Our target was a DUF4168 domain-containing protein from Pontibacter, and the sequence used here may be just one domain of it. The site was largely helical, with hydrophobic patches set among arginines and other polar side chains. The starting binder was a 72-residue minibinder.

The target sequence: MVLLKKGTIAAAFVVASMFAGQAAFAQDTEAPITKEQLEAVEFSDDELSKFIKANTAAVELEKQGREAVVTTIEGTGLTVDRFNELAQANRDKKLDEVAKDDEKKAFGDAVRGVLKLRPENKQKVEKAITDQGLTLEQYNKIHAAFQKDKAVQAKVQLLLQEK

The starting binder: MDYKKMSREELIAKFKNGSFPYNPDEIAEILKSVFGDDNSEEVLEFLKEAYGKEDGKIIFADIYIDAEFYED

This is the structural model for those sequences.
Amino acid sequence: MVLLKKGTIAAAFVVASMFAGQAAFAQDTEAPITKEQLEAVEFSDDELSKFIKANTAAVELEKQGREAVVTTIEGTGLTVDRFNELAQANRDKKLDEVAKDDEKKAFGDAVRGVLKLRPENKQKVEKAITDQGLTLEQYNKIHAAFQKDKAVQAKVQLLLQEK
Amino acid sequence: MDYKKMSREELIAKFKNGSFPYNPDEIAEILKSVFGDDNSEEVLEFLKEAYGKEDGKIIFADIYIDAEFYED
Repeated sequence: MVLLKKGTIAAAFVVASMFAGQAAFAQDTEAPITKEQLEAVEFSDDELSKFIKANTAAVELEKQGREAVVTTIEGTGLTVDRFNELAQANRDKKLDEVAKDDEKKAFGDAVRGVLKLRPENKQKVEKAITDQGLTLEQYNKIHAAFQKDKAVQAKVQLLLQEK
Repeated sequence: MDYKKMSREELIAKFKNGSFPYNPDEIAEILKSVFGDDNSEEVLEFLKEAYGKEDGKIIFADIYIDAEFYED
């Protein structure tokens, strides 16, 4: 049985405003953004449209990457909680004291699997961004502004409605 | 950016809003600079607060093992 307990964000479109940090502007727009403020937005409509597409794809890929991590860990018989306990113990050089014999093998298998996923997950996200015609630097700049600048948020919202 | 000078609330807000694209190496570096190597339980609780309970655990799993199996 497949349960949708995970927040499925890809189907929420660019509810990218909803990436974990949706509460970042939990307040409703209290004052209307003026036409002058919208015109002062330092990013073009084209750049913001590319950002929206890139962010939508990247958020979905990041979610899929986290699901792959869980699948990898649980495939060894460990829970994520137990894996994290063993990772902490291993950093403290106490893995042998904390882990049961079968857990040591499972932990090693899980670690190798997770480490293999990291470059793959990172590359998928980075490619999704650059495929839209943004550099990672451009993307990160727009993303940071979107998180804090109400005029940028409003402009993105308008662009989402025109699609 | 000097993350050690940020309050916990500022760090939470930054991670909630600015952790994209997801970059475990960057997250691990920031958290190491703020919490050091010996505060793994504080790091786990921080990640749960910033990203939510379930995602925080998964992110912890992804970033916390890199010290033992350095890939570069």

None of these binders was made or tested, so every structure and binding effect we discuss is a prediction.

At the outset, the binder's helix 4 and the loop after it lay along the target, with Ile58 against target Val69 and Val70, and Ile65 against target Phe83, Val111, Val114 and Leu115. Binder Asp25 and Asp62 formed salt bridges with target Arg118. All mutations were in the binder, and each mutant was compared with the working design, meaning the best one up to that point.

## Position 44 in helix 3

We begin with Leu44Phe, which diminished predicted binding. The leucine had only grazed target Asn84, and the larger ring merely grazed Asn84 and Gln88. The binder shifted, gaining a backbone hydrogen bond from Ser19 to target Gln147, but Phe20 and Pro21 came away from target His143 and Tyr139. The extra bulk apparently disturbed more packing than it supplied.

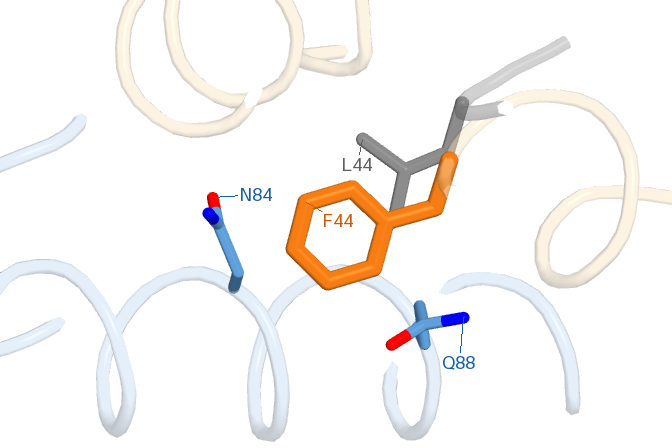
Leu44Phe beside target Asn84 and Gln88, with the old side chain in gray, the new one in orange and target residues in blue. Dashes in these pictures mark polar contacts in a single prediction; the description keeps to bonds found in a majority of the models.

## Positions 62 and 69

With Asp62Leu + Phe69Asp in place, predicted binding stayed about level. Leu62 gave up the salt bridge to target Arg118, but packed against that arginine and target Val69, and made a backbone hydrogen bond to Arg118. Binder position 69 traded packing on target Val111 for a hydrogen bond to target Asn90. These opposite swaps of polar and hydrophobic contacts may have cancelled, and we kept the starting design.

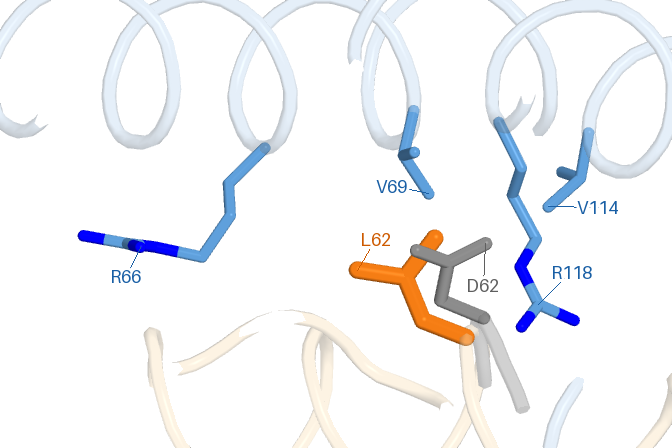
Asp62Leu with target Arg66, Val69, Val114 and Arg118.

## Position 60 in helix 4

Grafting Phe60Leu onto the working design greatly loosened its predicted grip. The phenylalanine had rested on target Asn84 and Gln88, and with leucine there, the binder could not be placed with any confidence. A flat ring can lie against amide side chains, and the smaller, branched leucine presumably could not offer that surface.

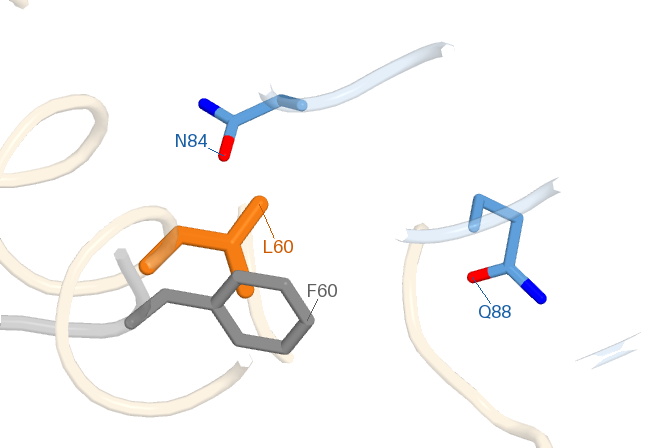
Phe60Leu with target Asn84 and Gln88.

## Positions 55 and 64

Next came Asp55Asn + Tyr64Phe, and predicted binding was enhanced. Asn55 still packed against target Arg66, with a hydrogen bond replacing the salt bridge. Phe64 kept the tyrosine's packing on target Ala87, Gln88 and Arg91 and its backbone hydrogen bond to Arg91, so the hydroxyl seemed dispensable. The binder shifted, and Phe20 left target His143. These contacts do not explain the gain, and neither mutation was isolated. The pair became the working design.

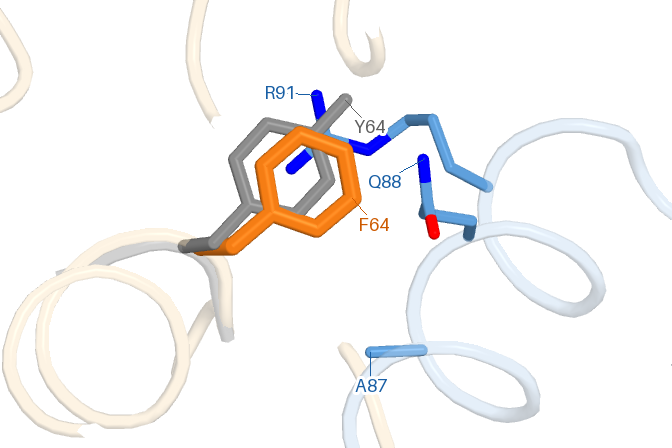
Tyr64Phe with target Ala87, Gln88 and Arg91.

## Positions 51 and 62

With Tyr51Glu + Asp62Ser, predicted binding fell. Position 51 had no lasting contact with the target either way, and Ser62 kept the backbone hydrogen bond to target Arg118. As the binder moved, Ala61 lost its backbone hydrogen bond to target Asn84. Removing a negative charge near the arginine may have hurt, but so may replacing the tyrosine.

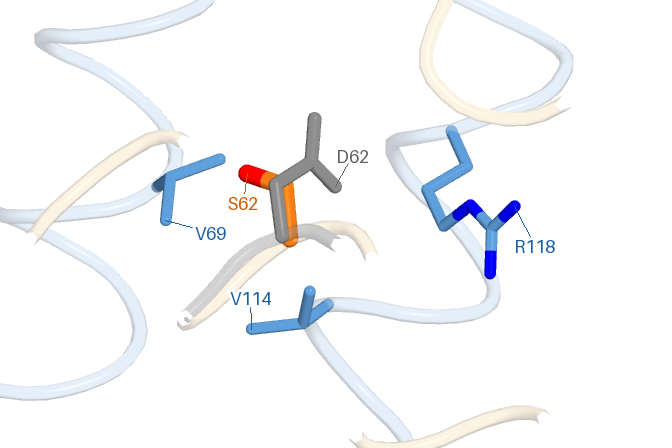
Asp62Ser with target Val69, Val114 and Arg118.

## Positions 30 and 61

Adding Ile30Phe + Ala61Val left the modelled grip much looser. Position 30 made no consistent target contact before or after. Val61 kept the alanine's packing on target Phe83 and reached Ile73, but lost the backbone hydrogen bond to Asn84. The binder settled differently, with new contacts to target Leu4, while Pro24 and Asp25 left target Arg118. Valine may have crowded a tight spot, or Phe30 may have disturbed the binder's own fold.

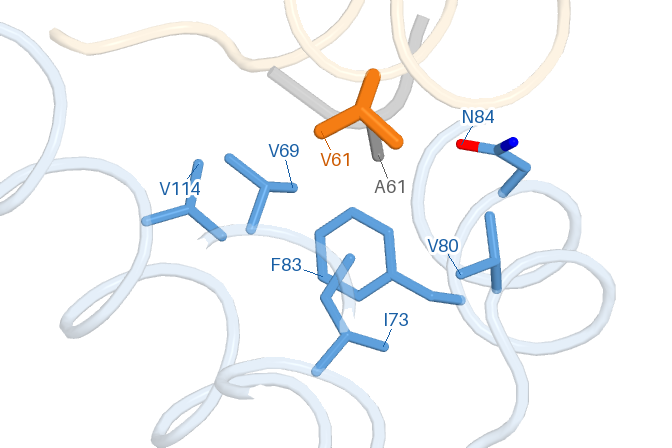
Ala61Val among target Val69, Ile73, Val80, Phe83, Asn84 and Val114.

## Position 66, after helix 4

We then examined Asp66Ser, which sharply diminished predicted binding. The aspartate had just brushed target Leu115, whereas the serine packed against target Arg118. The binder shifted, and both Ser40 and Phe64 lost their packing on target Gln88. The cost seemed to lie in that rearrangement more than in any contact of the aspartate itself.

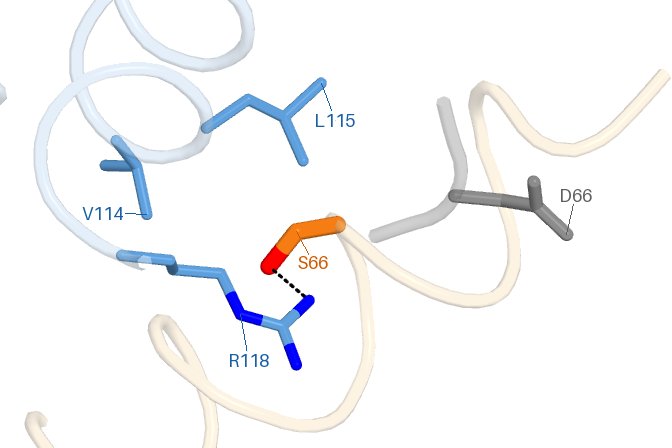
Asp66Ser with target Val114, Leu115 and Arg118.

## Positions 19, 59 and 70

With Ser19Phe + Ile59Met + Tyr70Phe in place, predicted binding rose. Met59 packed on target Arg66 as the isoleucine had. Neither new phenylalanine held a steady contact, although Ser19 had brushed target His143 and Gln147, and Tyr70 had packed on target Val111.

The notable change was next door to position 19, where binder Phe20 now packed against target Ile129, Leu136 and Tyr139. Seating a ring on that hydrophobic patch plausibly outweighed the contacts lost by binder Tyr22 and Phe69. We could not credit any one mutation, and all three joined the working design.

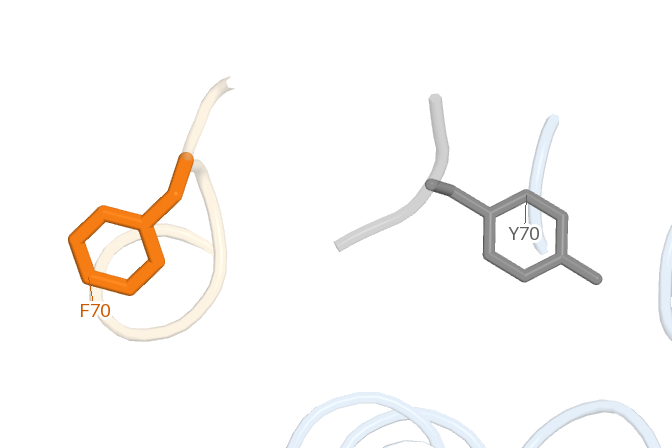
Tyr70Phe, with the old binder laid onto the new pose and no target residue near enough to be drawn.

## Positions 61, 64 and 66

Grafting on Ala61Gly + Phe64Met + Asp66Arg weakened the predicted hold severely. Gly61 made a backbone hydrogen bond to target Asn84 but lost the packing on Phe83. Met64 still lay against target Arg91 and added Ala87. The new binder arginine grazed target Leu115 and Arg118, where the aspartate had made no steady contact. Binder Glu41 and Met59 also lost their contacts with target Gln88 and Arg66, respectively. A helix loosened by glycine and repulsion between arginines were both possible causes.

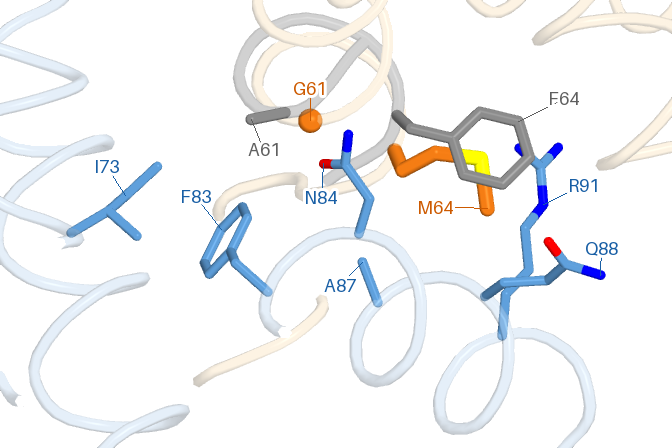
Phe64Met and Ala61Gly with target Ile73, Phe83, Asn84, Ala87, Gln88 and Arg91.

## Position 62 in helix 4

Here we looked at Asp62Asn, and predicted binding was diminished. Asparagine kept the backbone hydrogen bond to target Arg118 and picked up target Val69, but the salt bridge was gone. Since the two side chains are so alike in shape, this suggested that the charge mattered. The serine mutant agreed, while the earlier leucine may have been compensated by its hydrophobic packing or its partner mutation.

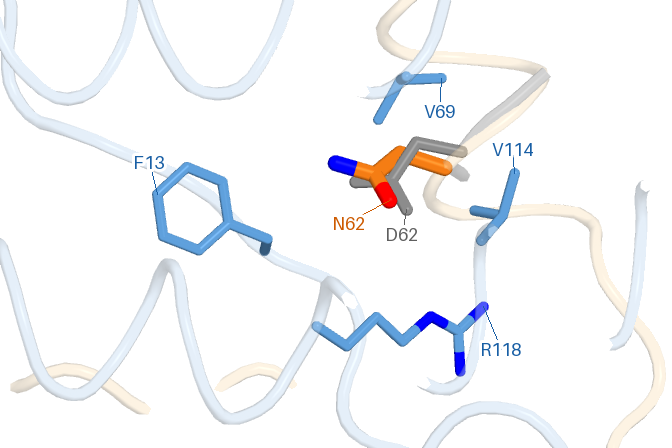
Asp62Asn with target Phe13, Val69, Val114 and Arg118.

## Position 66 in a different background

With Asp66Ser placed in the current working design, predicted binding rose. The aspartate had no steady contact here, and the serine only brushed target Arg118. This time the binder stayed put, and its Asp37 gained a salt bridge to target Arg91, which may account for the gain. The same mutation had been very costly before positions 19, 59 and 70 changed, so its effect seemed to depend on the background. We carried it forward.

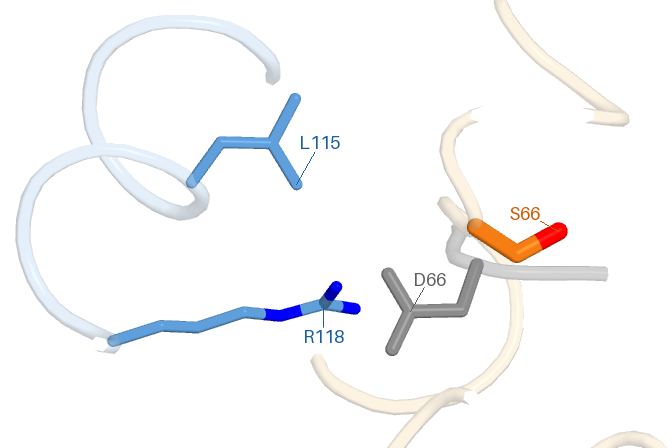
Asp66Ser beside target Leu115 and Arg118.

## Positions 18, 41 and 60

Adding Gly18Glu + Glu41Asp + Phe60Tyr greatly loosened the expected grip. Asp41 preserved the hydrogen bond to target Gln88, and Tyr60 preserved the packing on Asn84 and Gln88. Glu18 lost the glycine's light touch on target His143 and Gln147. The likelier damage was indirect: as the binder shifted, Phe20 left target Ile129 and Ser40 lost its hydrogen bond to Gln88.

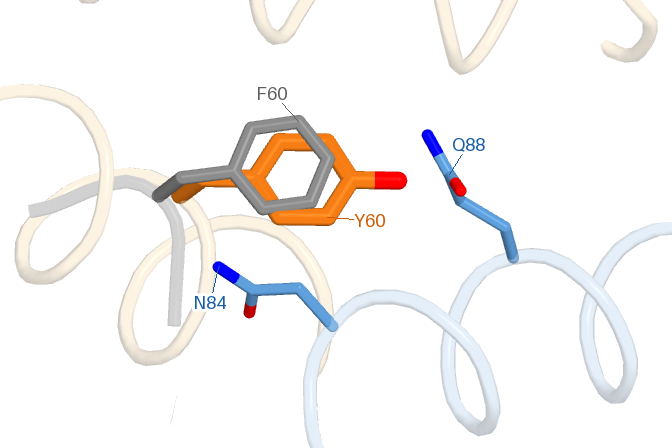
Phe60Tyr against target Asn84 and Gln88.

## Positions 18 and 60

We also examined Gly18Glu + Phe60Tyr, and predicted binding was again far weaker, so the drop did not require Glu41Asp. Tyr60 still lay on target Asn84 and Gln88, and Glu18 found no steady partner. Binder Phe20 moved from target Ile129 and Asn140 to target Val59 and Glu62, and Ser40 again lost its hydrogen bond.

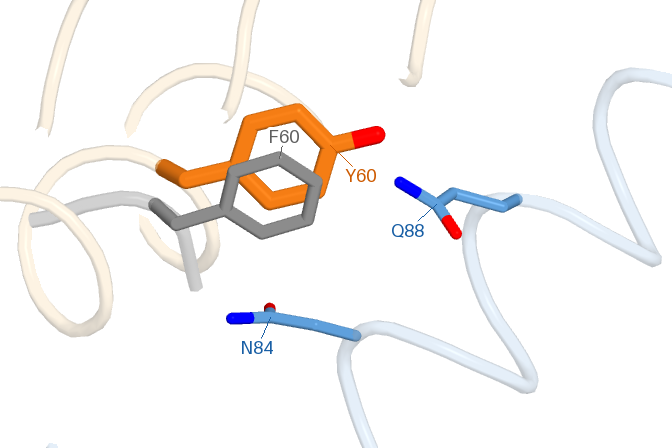
Phe60Tyr, shown with target Asn84 and Gln88.

## Positions 17 and 40

With Asn17Ile + Ser40Trp, modelled binding fell. Asn17 had packed on target Gln22, Phe25 and Gln147, with a backbone hydrogen bond to Gln147; isoleucine only packed on Phe146 and Gln147. Trp40 exchanged the serine's hydrogen bond and packing at target Gln88 for packing on Arg91. Binder Asp25 and Asp37 both lost their salt bridges. The larger hydrophobic side chains apparently did not repay the polar contacts lost.

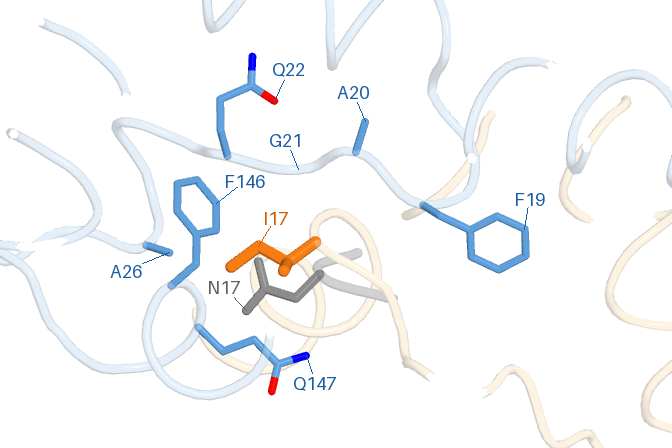
Asn17Ile with target Phe19, Ala20, Gly21, Gln22, Ala26, Phe146 and Gln147.

## Position 18 in the loop after helix 1

Grafting Gly18Glu alone onto the working design loosened its predicted grip drastically. In place of the glycine's faint contacts, glutamate formed a salt bridge with target Lys148, yet binder Phe20 again came off target Ile129 and Asn140. Glycine permits backbone angles that other residues resist, and this loop may have needed them to seat Phe20. Because this mutation did so much harm by itself, we could not blame Phe60Tyr for the two earlier drops.

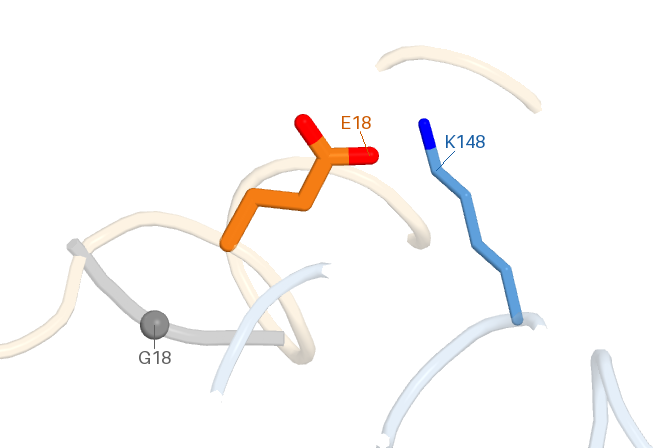
Gly18Glu with target Lys148, the old binder laid onto the new pose.

## Positions 14, 65 and 72

We turn to Lys14Leu + Ile65Thr + Asp72Gln, which diminished predicted binding. Position 14 only skimmed target Gln147 either way, and Gln72 newly brushed target Asn90 and Arg91. Thr65 kept the isoleucine's partners, target Phe83, Val111, Val114 and Leu115, though a smaller, polar side chain probably suited them less. Binder Asp25 and Asp37 lost their salt bridges and Ser40 its hydrogen bond, with no single mutation clearly responsible.

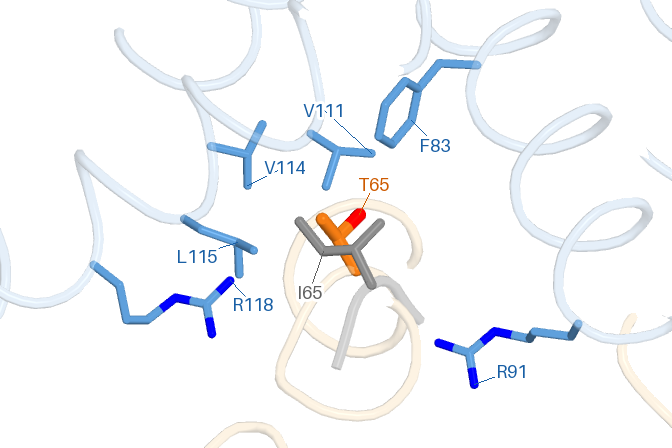
Ile65Thr among target Phe83, Arg91, Val111, Val114, Leu115 and Arg118.

## Positions 21 and 65

With Pro21Phe + Ile65Thr in place, predicted binding fell steeply. Thr65 kept its hydrophobic neighbours and added a hydrogen bond to target Arg118. Phe21 packed on target Asn140, where proline had held no steady contact, but binder Phe20 lost Ile129, Tyr139 and Asn140. The proline's rigidity may have been helping to position Phe20.

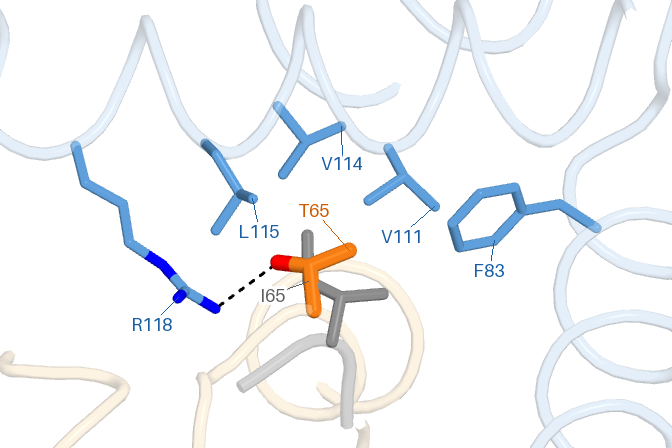
Ile65Thr with target Phe83, Val111, Val114, Leu115 and Arg118.

## Positions 21 and 40

Adding Pro21Phe + Ser40Leu left the predicted grip far weaker. Phe21 now rested on target Gln147, and Leu40 packed on target Gln88 and Arg91 without the serine's hydrogen bond. Binder Asn17, Phe20 and Ile58 lost packing on target Gln147, Ile129 and Val69, respectively. Both mutants containing Pro21Phe had displaced Phe20, which cast suspicion on it, although it was never tried alone.

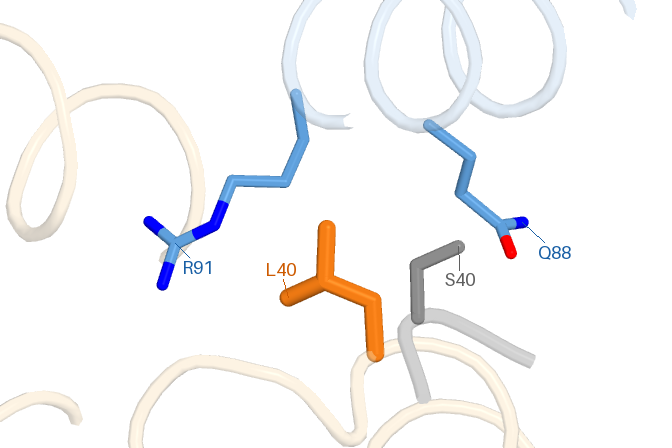
Ser40Leu with target Gln88 and Arg91.

## The resulting design and its target

The best design overall carried Ser19Phe + Asp55Asn + Ile59Met + Tyr64Phe + Asp66Ser + Tyr70Phe. It was predicted to bind far better than the starting binder, and its interface was modelled with confidence.

Its sequence: MDYKKMSREELIAKFKNGFFPYNPDEIAEILKSVFGDDNSEEVLEFLKEAYGKENGKIMFADIFISAEFFED

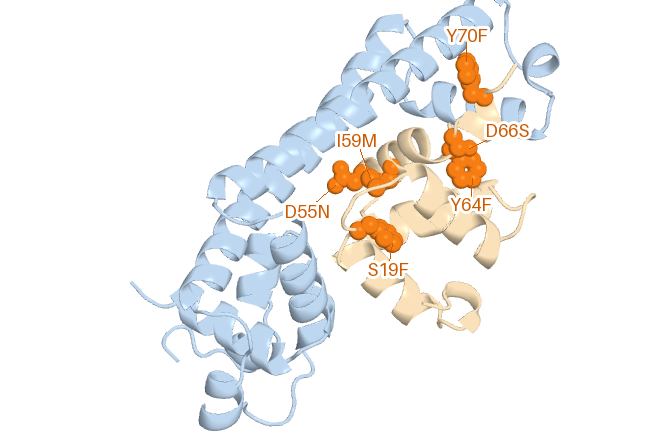
The whole final complex, with the target in pale blue, the binder in pale orange and side chains that differ from the start as orange spheres.

So what did this target want? The predictions favored hydrophobic side chains along helix 4 and the loop after it: Ile58 on target Val69 and Val70, a small Ala61 on Phe83, Phe64 on Arg91, and Ile65 among Phe83, Val111, Val114 and Leu115. At position 60, they favored an aromatic ring over target Asn84 and Gln88. They also favored binder Phe20 seated against target Ile129, Tyr139, Asn140 and His143, with Gly18 and probably Pro21 preserving the shape of its loop.

Around that packing, the predictions favored binder Asp25 and Asp62 facing target Arg118, Asp37 facing Arg91, and polar Asn17 and Ser40 hydrogen-bonding to Gln147 and Gln88. They argued against leucine at 60, glutamate at 18, asparagine at 62 and phenylalanine at 44, and, on the evidence of combined mutations only, against bulk at 21, 40 and 61 or threonine at 65. A new local contact was generally a poor trade when it unseated others, and serine at 66 was favored in only one of its two backgrounds.